Target, toxin ParE4: MSARYSNAAKRDLIAIYLDGEAMFGSRQAEAYTTGLGATVRMIGDYPLASRLRTELDLPVRVRTYKAHVIIYVIEEGGVLVLRFRHGHEDWQSDPLGGDVHKDTQ

Starting nanobody, numbered sequentially: QVQLVESGGGLVQAGGSLRLSCAASGRTDSILSMGWFRQAPGKERESVAAIAWLISRTHYADSVKGRFTISRDNSKNTVYLQMNSLKPEDTAVYYCAASDILFARRAEDYLYWGQGTQVTVSS

The two are predicted to dock like this:
């Protein structure tokens, strides 16, 4: 079952692509975001493979892809990706970061 | 899940124009990109045009550049393919496809497919 993306996660994807394009060129940025998408598909197929992080202020599940962390929850009918965070950010203290409440579904 | 319905195909004289439409319904919030493919008898399905939904970036096969335009209508979850200066070699079944990957280029990147619409270009 395919995963869904929150509006914040969609904006995260845009930012990841544009930053990667500026730093490494479009071919590398496309490959990276394609890999993120493939990882999200795998999360949709095996949503319980990552444990629920109850120690965080918001209980979420987390999967790493290279430099990024995919933050998601399981909802009726599948997976909702909440954010894509850079691994060096302090996502553990604020997993959803900033404006997520306005855009999280 | 996601249903895609193509329309607008038909018979047209060479040099003419057609506009294909693809309406998406269902759980469309999983869609990050859409594209058009075509398959002529005896040939493999080939990419024609694609649009990265979130950033409105487009890509075209070399054989259609300058003649075809992919576009999006956000209010209707609809993607269009405007086909101008049609040639007999454009004759094919045209398929709409949708992907949960931002830059979907190859057929295997697409999860959802329409039933196809026939375009026939006569000389």
């Amino acid at each position: 079952m395919s995963a869904r993306y929150s509006n914040a996660a969609k904006r995260d994807l845009i930012a990841i692509y544009l930053d990667g394009e500026a730093m490494f060129g479009s071919r590398q940025a496309e490959a990276y975001t394609t890999g993120l998408g493939a990882t999200v598909r795998m999360i949709g197929d095996y949503p319980l493979a990552s444990r629920l992080r109850t120690e965080l202020d918001l209980p979420v599940r987390v999967r790493t892809y290279k430099a990024h962390v995919i933050i998601y929850v399981i909802e009726e009918g599948g997976v909702l990706v909440l954010r894509f965070r850079h691994g060096h950010e302090d996502w553990q203290s604020d997993p959803l970061g900033g404006d997520v409440h306005k855009d999280t579904q | 899940q996601v249903q895609l319905v193509e329309s607008g195909g038909g018979l047209v004289q060479a040099g003419g124009s057609l506009r294909l439409s693809c309406a998406a319904s269902g759980r469309t919030d999983s869609i990050l990109s859409m594209g058009w493919f075509r398959q002529a008898p005896g040939k493999e399905r080939e990419s024609v045009a694609a649009i990265a939904w979130l950033i409105s970036r487009t890509h075209y096969a070399d054989s259609v550049k300058g003649r075809f335009t992919i576009s999006r209508d956000n209010s209707k979850n609809t993607v269009y393919l405007q086909m101008n200066s049609l040639k007999p070699e454009d004759t094919a079944v045209y398929y709409c496809a949708a992907s949960d990957i931002l830059f979907a280029r190859r057929a295997e990147d697409y999860l959802y497919w329409g039933q196809g619409t026939q375009v026939t270009v006569s000389s």

All structures and binding outcomes here are computed predictions, not laboratory measurements.

## Variant 1

S30T/L54F/R57K/L111D has much lower predicted affinity than the starting design, which remains the running best. Originally, binder L54 rests against target K10 and I14, binder R57 engages target Y17 and E21, and binder L111 lies against target R41. The variant has no reliably modelled complex, and no single mutation can be blamed.

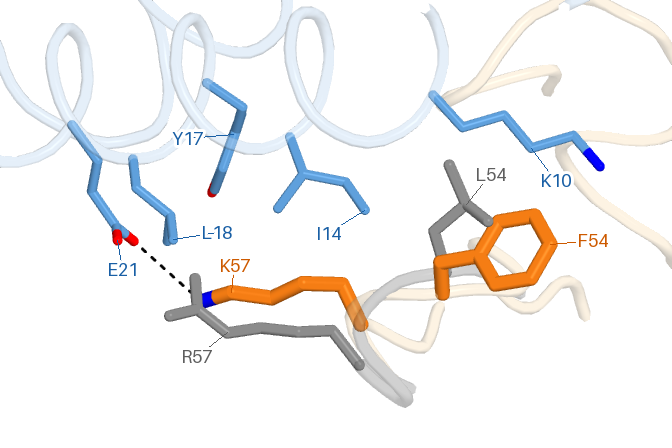
R57K and L54F near target K10, I14, Y17 and E21, with old side chains gray, new ones orange and target residues blue. These views use one predicted model apiece and draw its polar contacts as dashes; some don't hold up in repeat predictions, and the text doesn't count them.

## Variant 2

I101S is predicted to impair binding. In CDR3, isoleucine fits against target T34, G37 and R41, whereas serine only hydrogen-bonds to that arginine. The polar bond probably cannot replace nonpolar coverage of this helix surface.

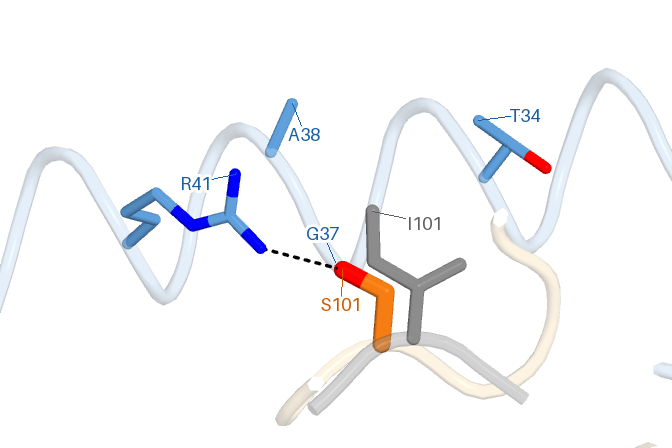
I101S beside target T34, G37, A38 and R41.

## Variant 3

I55L/R57Y/F103Y/R105N is a far poorer predicted binder, with no dependable placement on the target. The mutations remove the salt bridges from binder R57 to target E21 and from binder R105 to target E30. Losing this charge pairing is a plausible cause, although the other changes, both beside target Y17, may contribute.

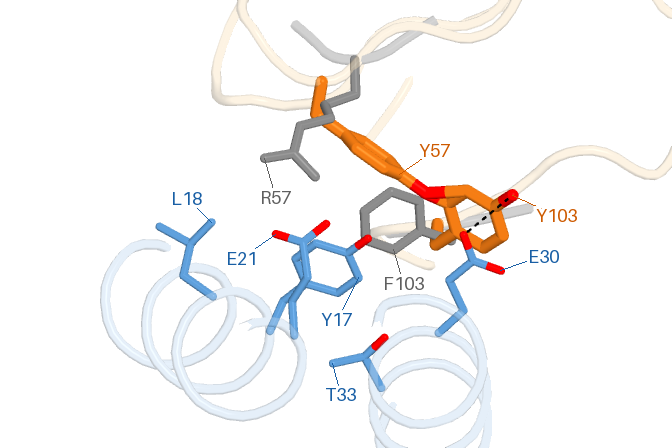
F103Y and R57Y with target Y17, E21 and E30.

## Variant 4

I55L/L102N/F103R/R105L is predicted to be strongly deleterious. In the running best, binder L102 grazes target L13 and Y17, while binder F103 leans on target Y17 and E30. No credible complex emerges, perhaps because polar side chains now face a largely hydrophobic patch and target E30 loses its arginine partner.

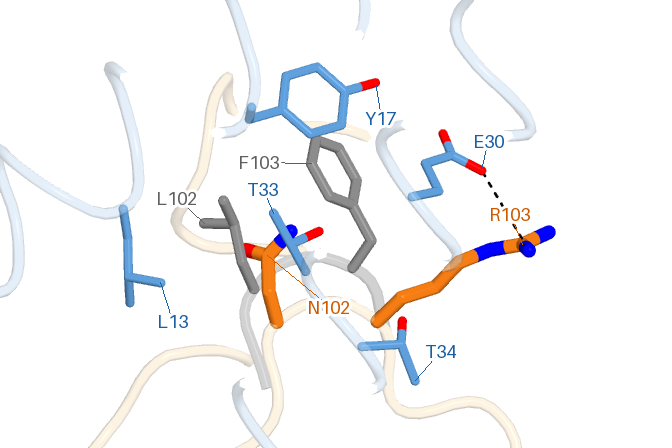
F103R and L102N near target L13, Y17 and E30.

## Variant 5

With I55S/D100L/Y110V/L111K, predicted affinity falls sharply, and the binding geometry is uncertain. Target R41 previously pairs with binder D100 and touches binder L111. Removing the acid and adding a lysine may make that environment repulsive, while I55S gives up hydrophobic bulk beside target I14 and Y17.

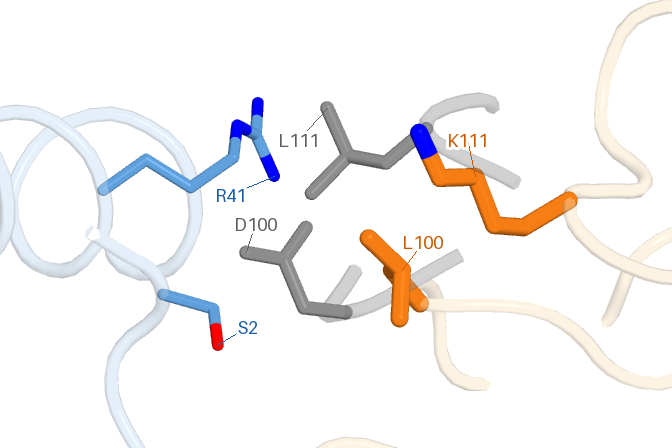
D100L and L111K with target S2 and R41.

## Variant 6

L32V/D109Y is predicted to be neutral and is not carried forward. Binder V32 retains target Y5 and adds L13, while binder Y109 keeps the backbone hydrogen bond to target R41 and reaches T34. Binder R57 loses its hydrogen bond to target Y17, so gains and losses may cancel.

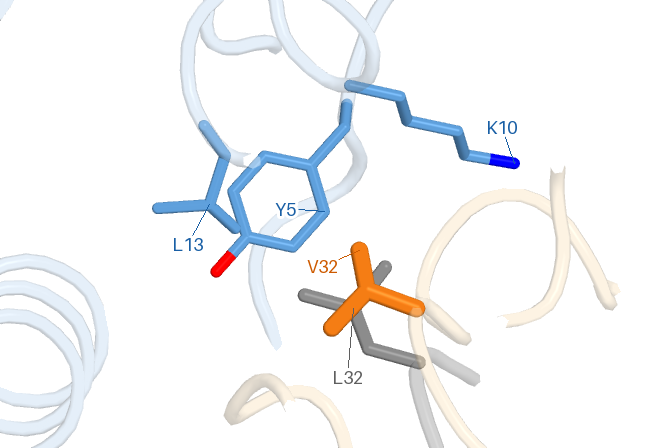
L32V among target Y5, K10 and L13.

## Variant 7

Predicted affinity is lower for I55G/L111D. Binder I55 covers target I14 and Y17, but glycine only skims the former. Binder D111 makes no lasting contact, despite a charge that could complement target R41. Lost nonpolar contact at either site could explain the decline.

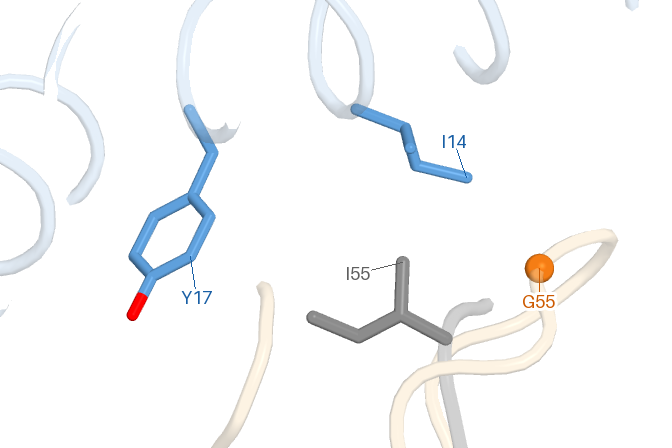
I55G next to target I14 and Y17.

## Variant 8

L54H/I55W is predicted to improve binding and becomes the running best. In CDR2, W55 keeps target I14 and Y17 and extends to L18, while binder H54 holds target K10 but releases I14. Binder L102 settles against target L13, I14 and Y17 as binder F103 loosens. The broad indole ring plausibly suits this hydrophobic helix face, though neither mutation is tested alone.

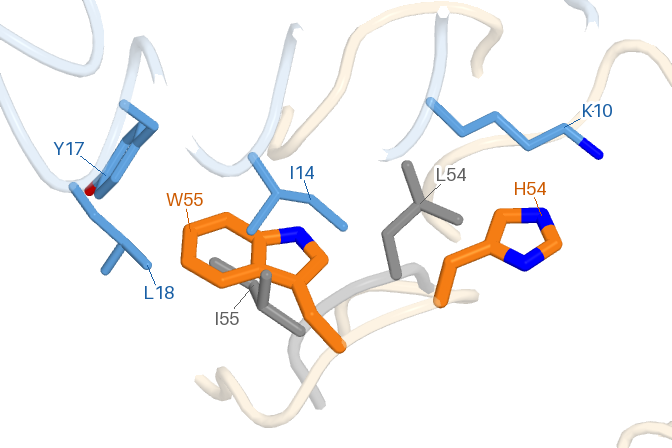
I55W and L54H with target K10, I14, Y17 and L18.

## Variant 9

D100W gives a poorer predicted binder than the new running best. Tryptophan preserves the backbone hydrogen bond to target Y5 and still touches target R41, but cannot form the salt bridge. Binder I101 and D109 also lose contact with that arginine, suggesting that the aspartate helps organize CDR3 around it.

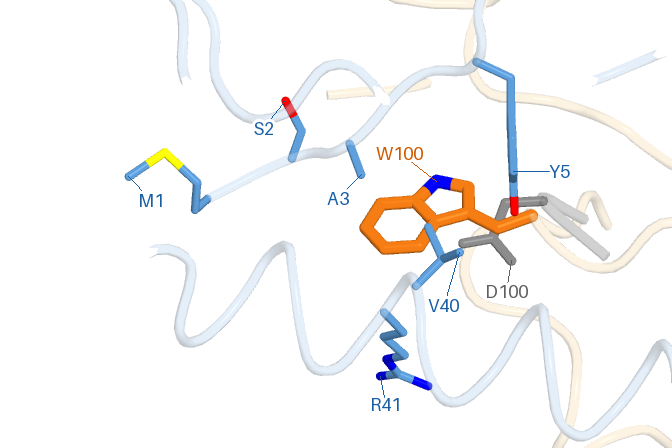
D100W near target Y5, V40 and R41.

## Variant 10

For L32I/D100K/I101V/R105K, predicted affinity is much lower, and no trustworthy complex is obtained. D100K turns the acidic partner of target R41 into a like charge. Repulsion is a reasonable suspect, but the more conservative mutations, facing target Y5, T34 and E30, cannot be cleared.

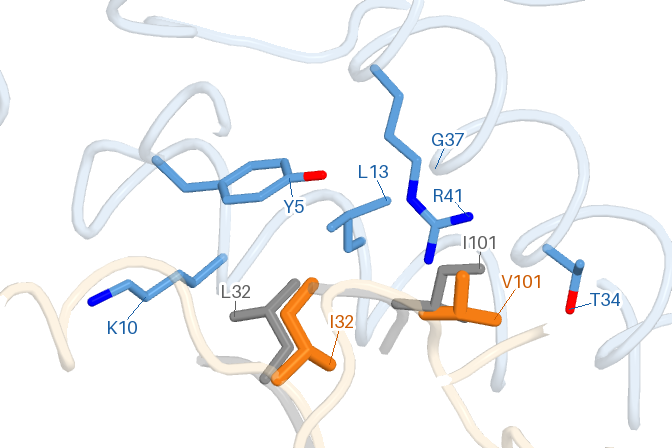
I101V and L32I, overlaid on the earlier design's pose, with target Y5, K10, T34 and R41.

## Variant 11

S30L is predicted to be beneficial and joins the running best. In CDR1, serine only brushes target S2 and A3, whereas leucine lies against target S2 and R4. The larger side chain's coverage apparently outweighs losses elsewhere, including the backbone hydrogen bond from binder D100 to target Y5.

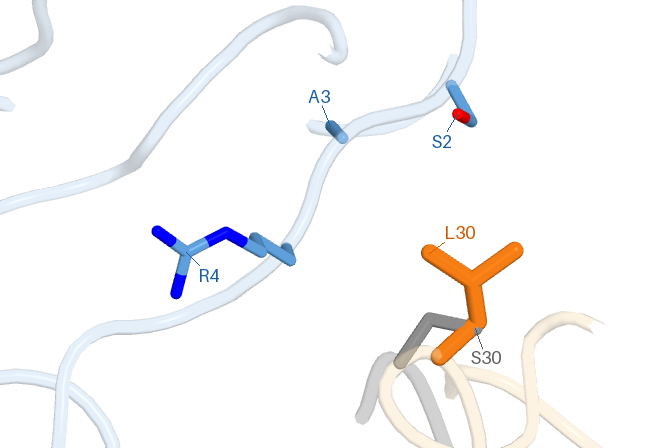
S30L alongside target S2, A3 and R4.

## Variant 12

L102K is predicted to impair binding severely, leaving no well-defined binding mode. By now, binder L102 sits among target L13, I14, Y17 and T33. Burying a charge in this mostly nonpolar site probably costs too much.

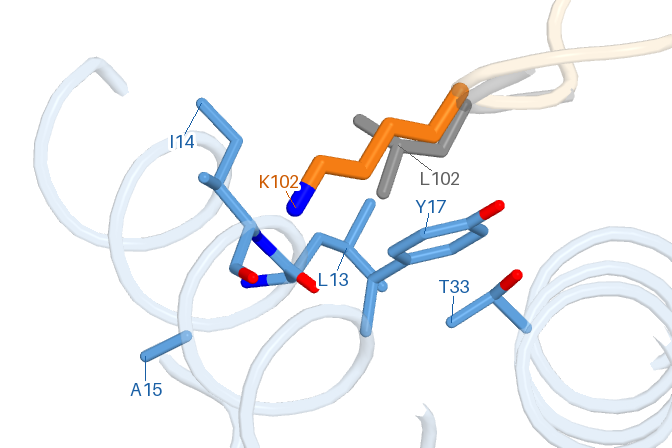
L102K, overlaid on the earlier design's pose, with target L13, I14, Y17 and T33.

## Variant 13

After R57S, predicted affinity falls steeply and the nanobody cannot be placed reliably. Binder R57 forms a salt bridge with target E21, and serine has neither the charge nor the reach to replace it. This lone mutation suggests that the pair is an important anchor.

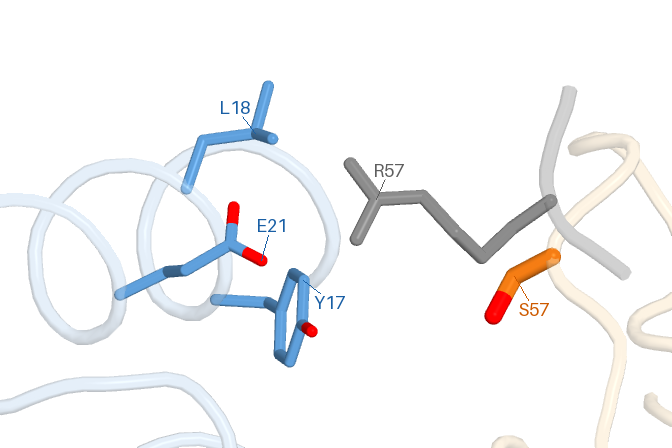
R57S near target Y17, L18 and E21.

## Variant 14

With S33T/L102F/F103Y/D109N, predicted affinity rises, and the whole set enters the running best. Binder F102 meets target L13, I14, Y17 and T33 as leucine did, possibly filling the site better. Target Y17 also gains firmer contact with binder Y103 and a hydrogen bond from binder R105. Binder N109 keeps the backbone bond to target R41, and binder T33 has no persistent partner. Individual contributions remain unresolved.

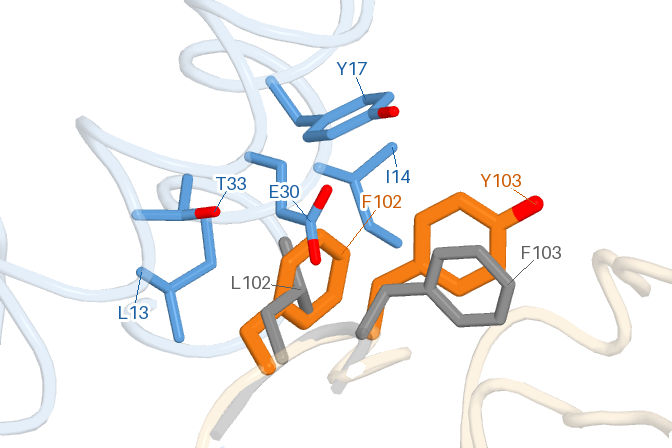
L102F and F103Y with target L13, I14, Y17, E30 and T33.

## Variant 15

I101W is a much poorer predicted binder. Tryptophan keeps target G37 but trades target T34 and R41 for Y5, L13 and L36, and binder R105 loses its hydrogen bond to target Y17. The ring may be too bulky to sit where isoleucine does, disturbing its neighbours.

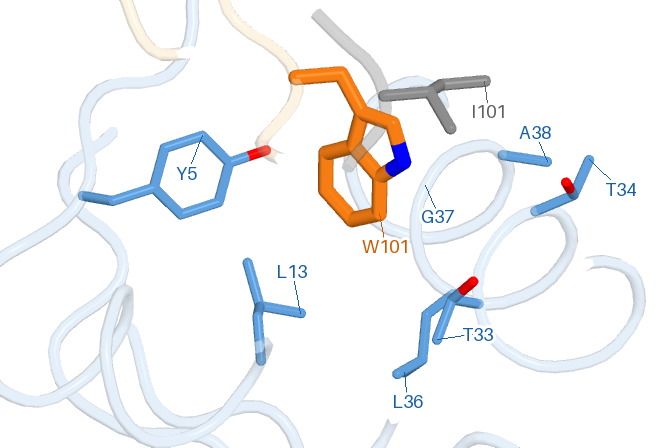
I101W among target Y5, L13, T34, L36 and G37.

## Variant 16

L30S/H54L/F102L/Y103F, which restores starting residues, is predicted to be highly deleterious. Binder S30 lets go of target S2, and binder L54 lacks histidine's hydrogen bond to target K10. Binder L102 no longer reaches target T33, and the bond from binder R105 to target Y17 disappears. This supports the replaced residues as a group.

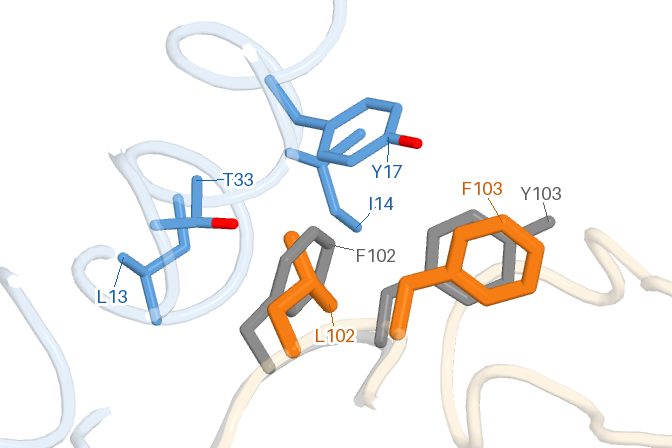
F102L and Y103F beside target L13, I14, Y17 and T33.

## Variant 17

Predicted affinity is far lower with W55I/F102V/Y103F/L111Q. Binder I55, F103 and Q111 keep their predecessors' partners, but binder V102 loses target T33, and contacts with target S2, K10 and R41 thin out. Smaller side chains may cover the hydrophobic face less fully, though the contacts only partly explain so large a drop.

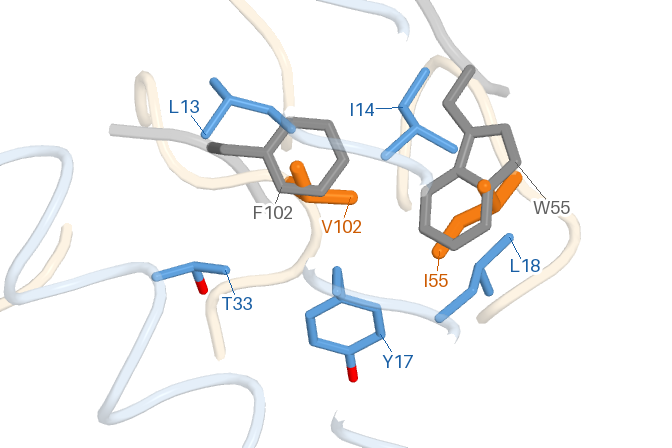
F102V and W55I with target L13, I14, Y17, L18 and T33.

## The best design and what the target favors

Variant 14 is the best overall, with far higher predicted affinity than the start and a confidently modelled interface. It carries S30L/S33T/L54H/I55W/L102F/F103Y/D109N.

Final nanobody: QVQLVESGGGLVQAGGSLRLSCAASGRTDLILTMGWFRQAPGKERESVAAIAWHWSRTHYADSVKGRFTISRDNSKNTVYLQMNSLKPEDTAVYYCAASDIFYARRAENYLYWGQGTQVTVSS

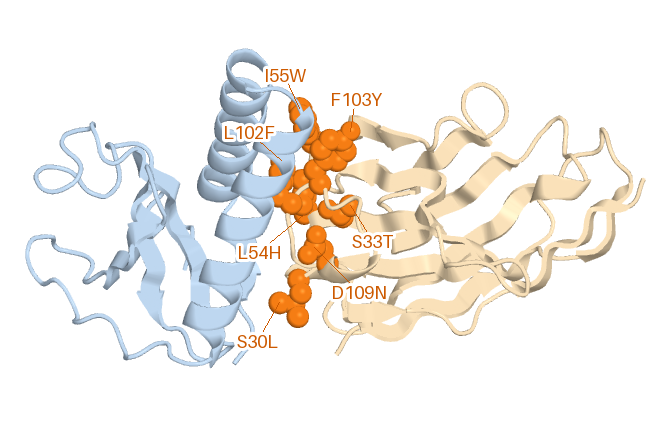
The final complex, with the target pale blue, the binder pale orange and side chains that differ from the start as orange spheres.

The predictions favor large hydrophobic side chains over target L13, I14, Y17 and L18, supplied by binder W55 and F102 and flanked by binder H54 and Y103, all introduced in combinations. Single mutations support leucine at binder position 30 and isoleucine at 101, where both serine and tryptophan fare worse.

Around this core they favor complementary charges: binder R57 for target E21, binder D100 for target R41 and, on less direct evidence, binder R105 for target E30. They argue against removing these pairs, putting a charge at binder position 102, or shrinking the side chains that cover the hydrophobic face.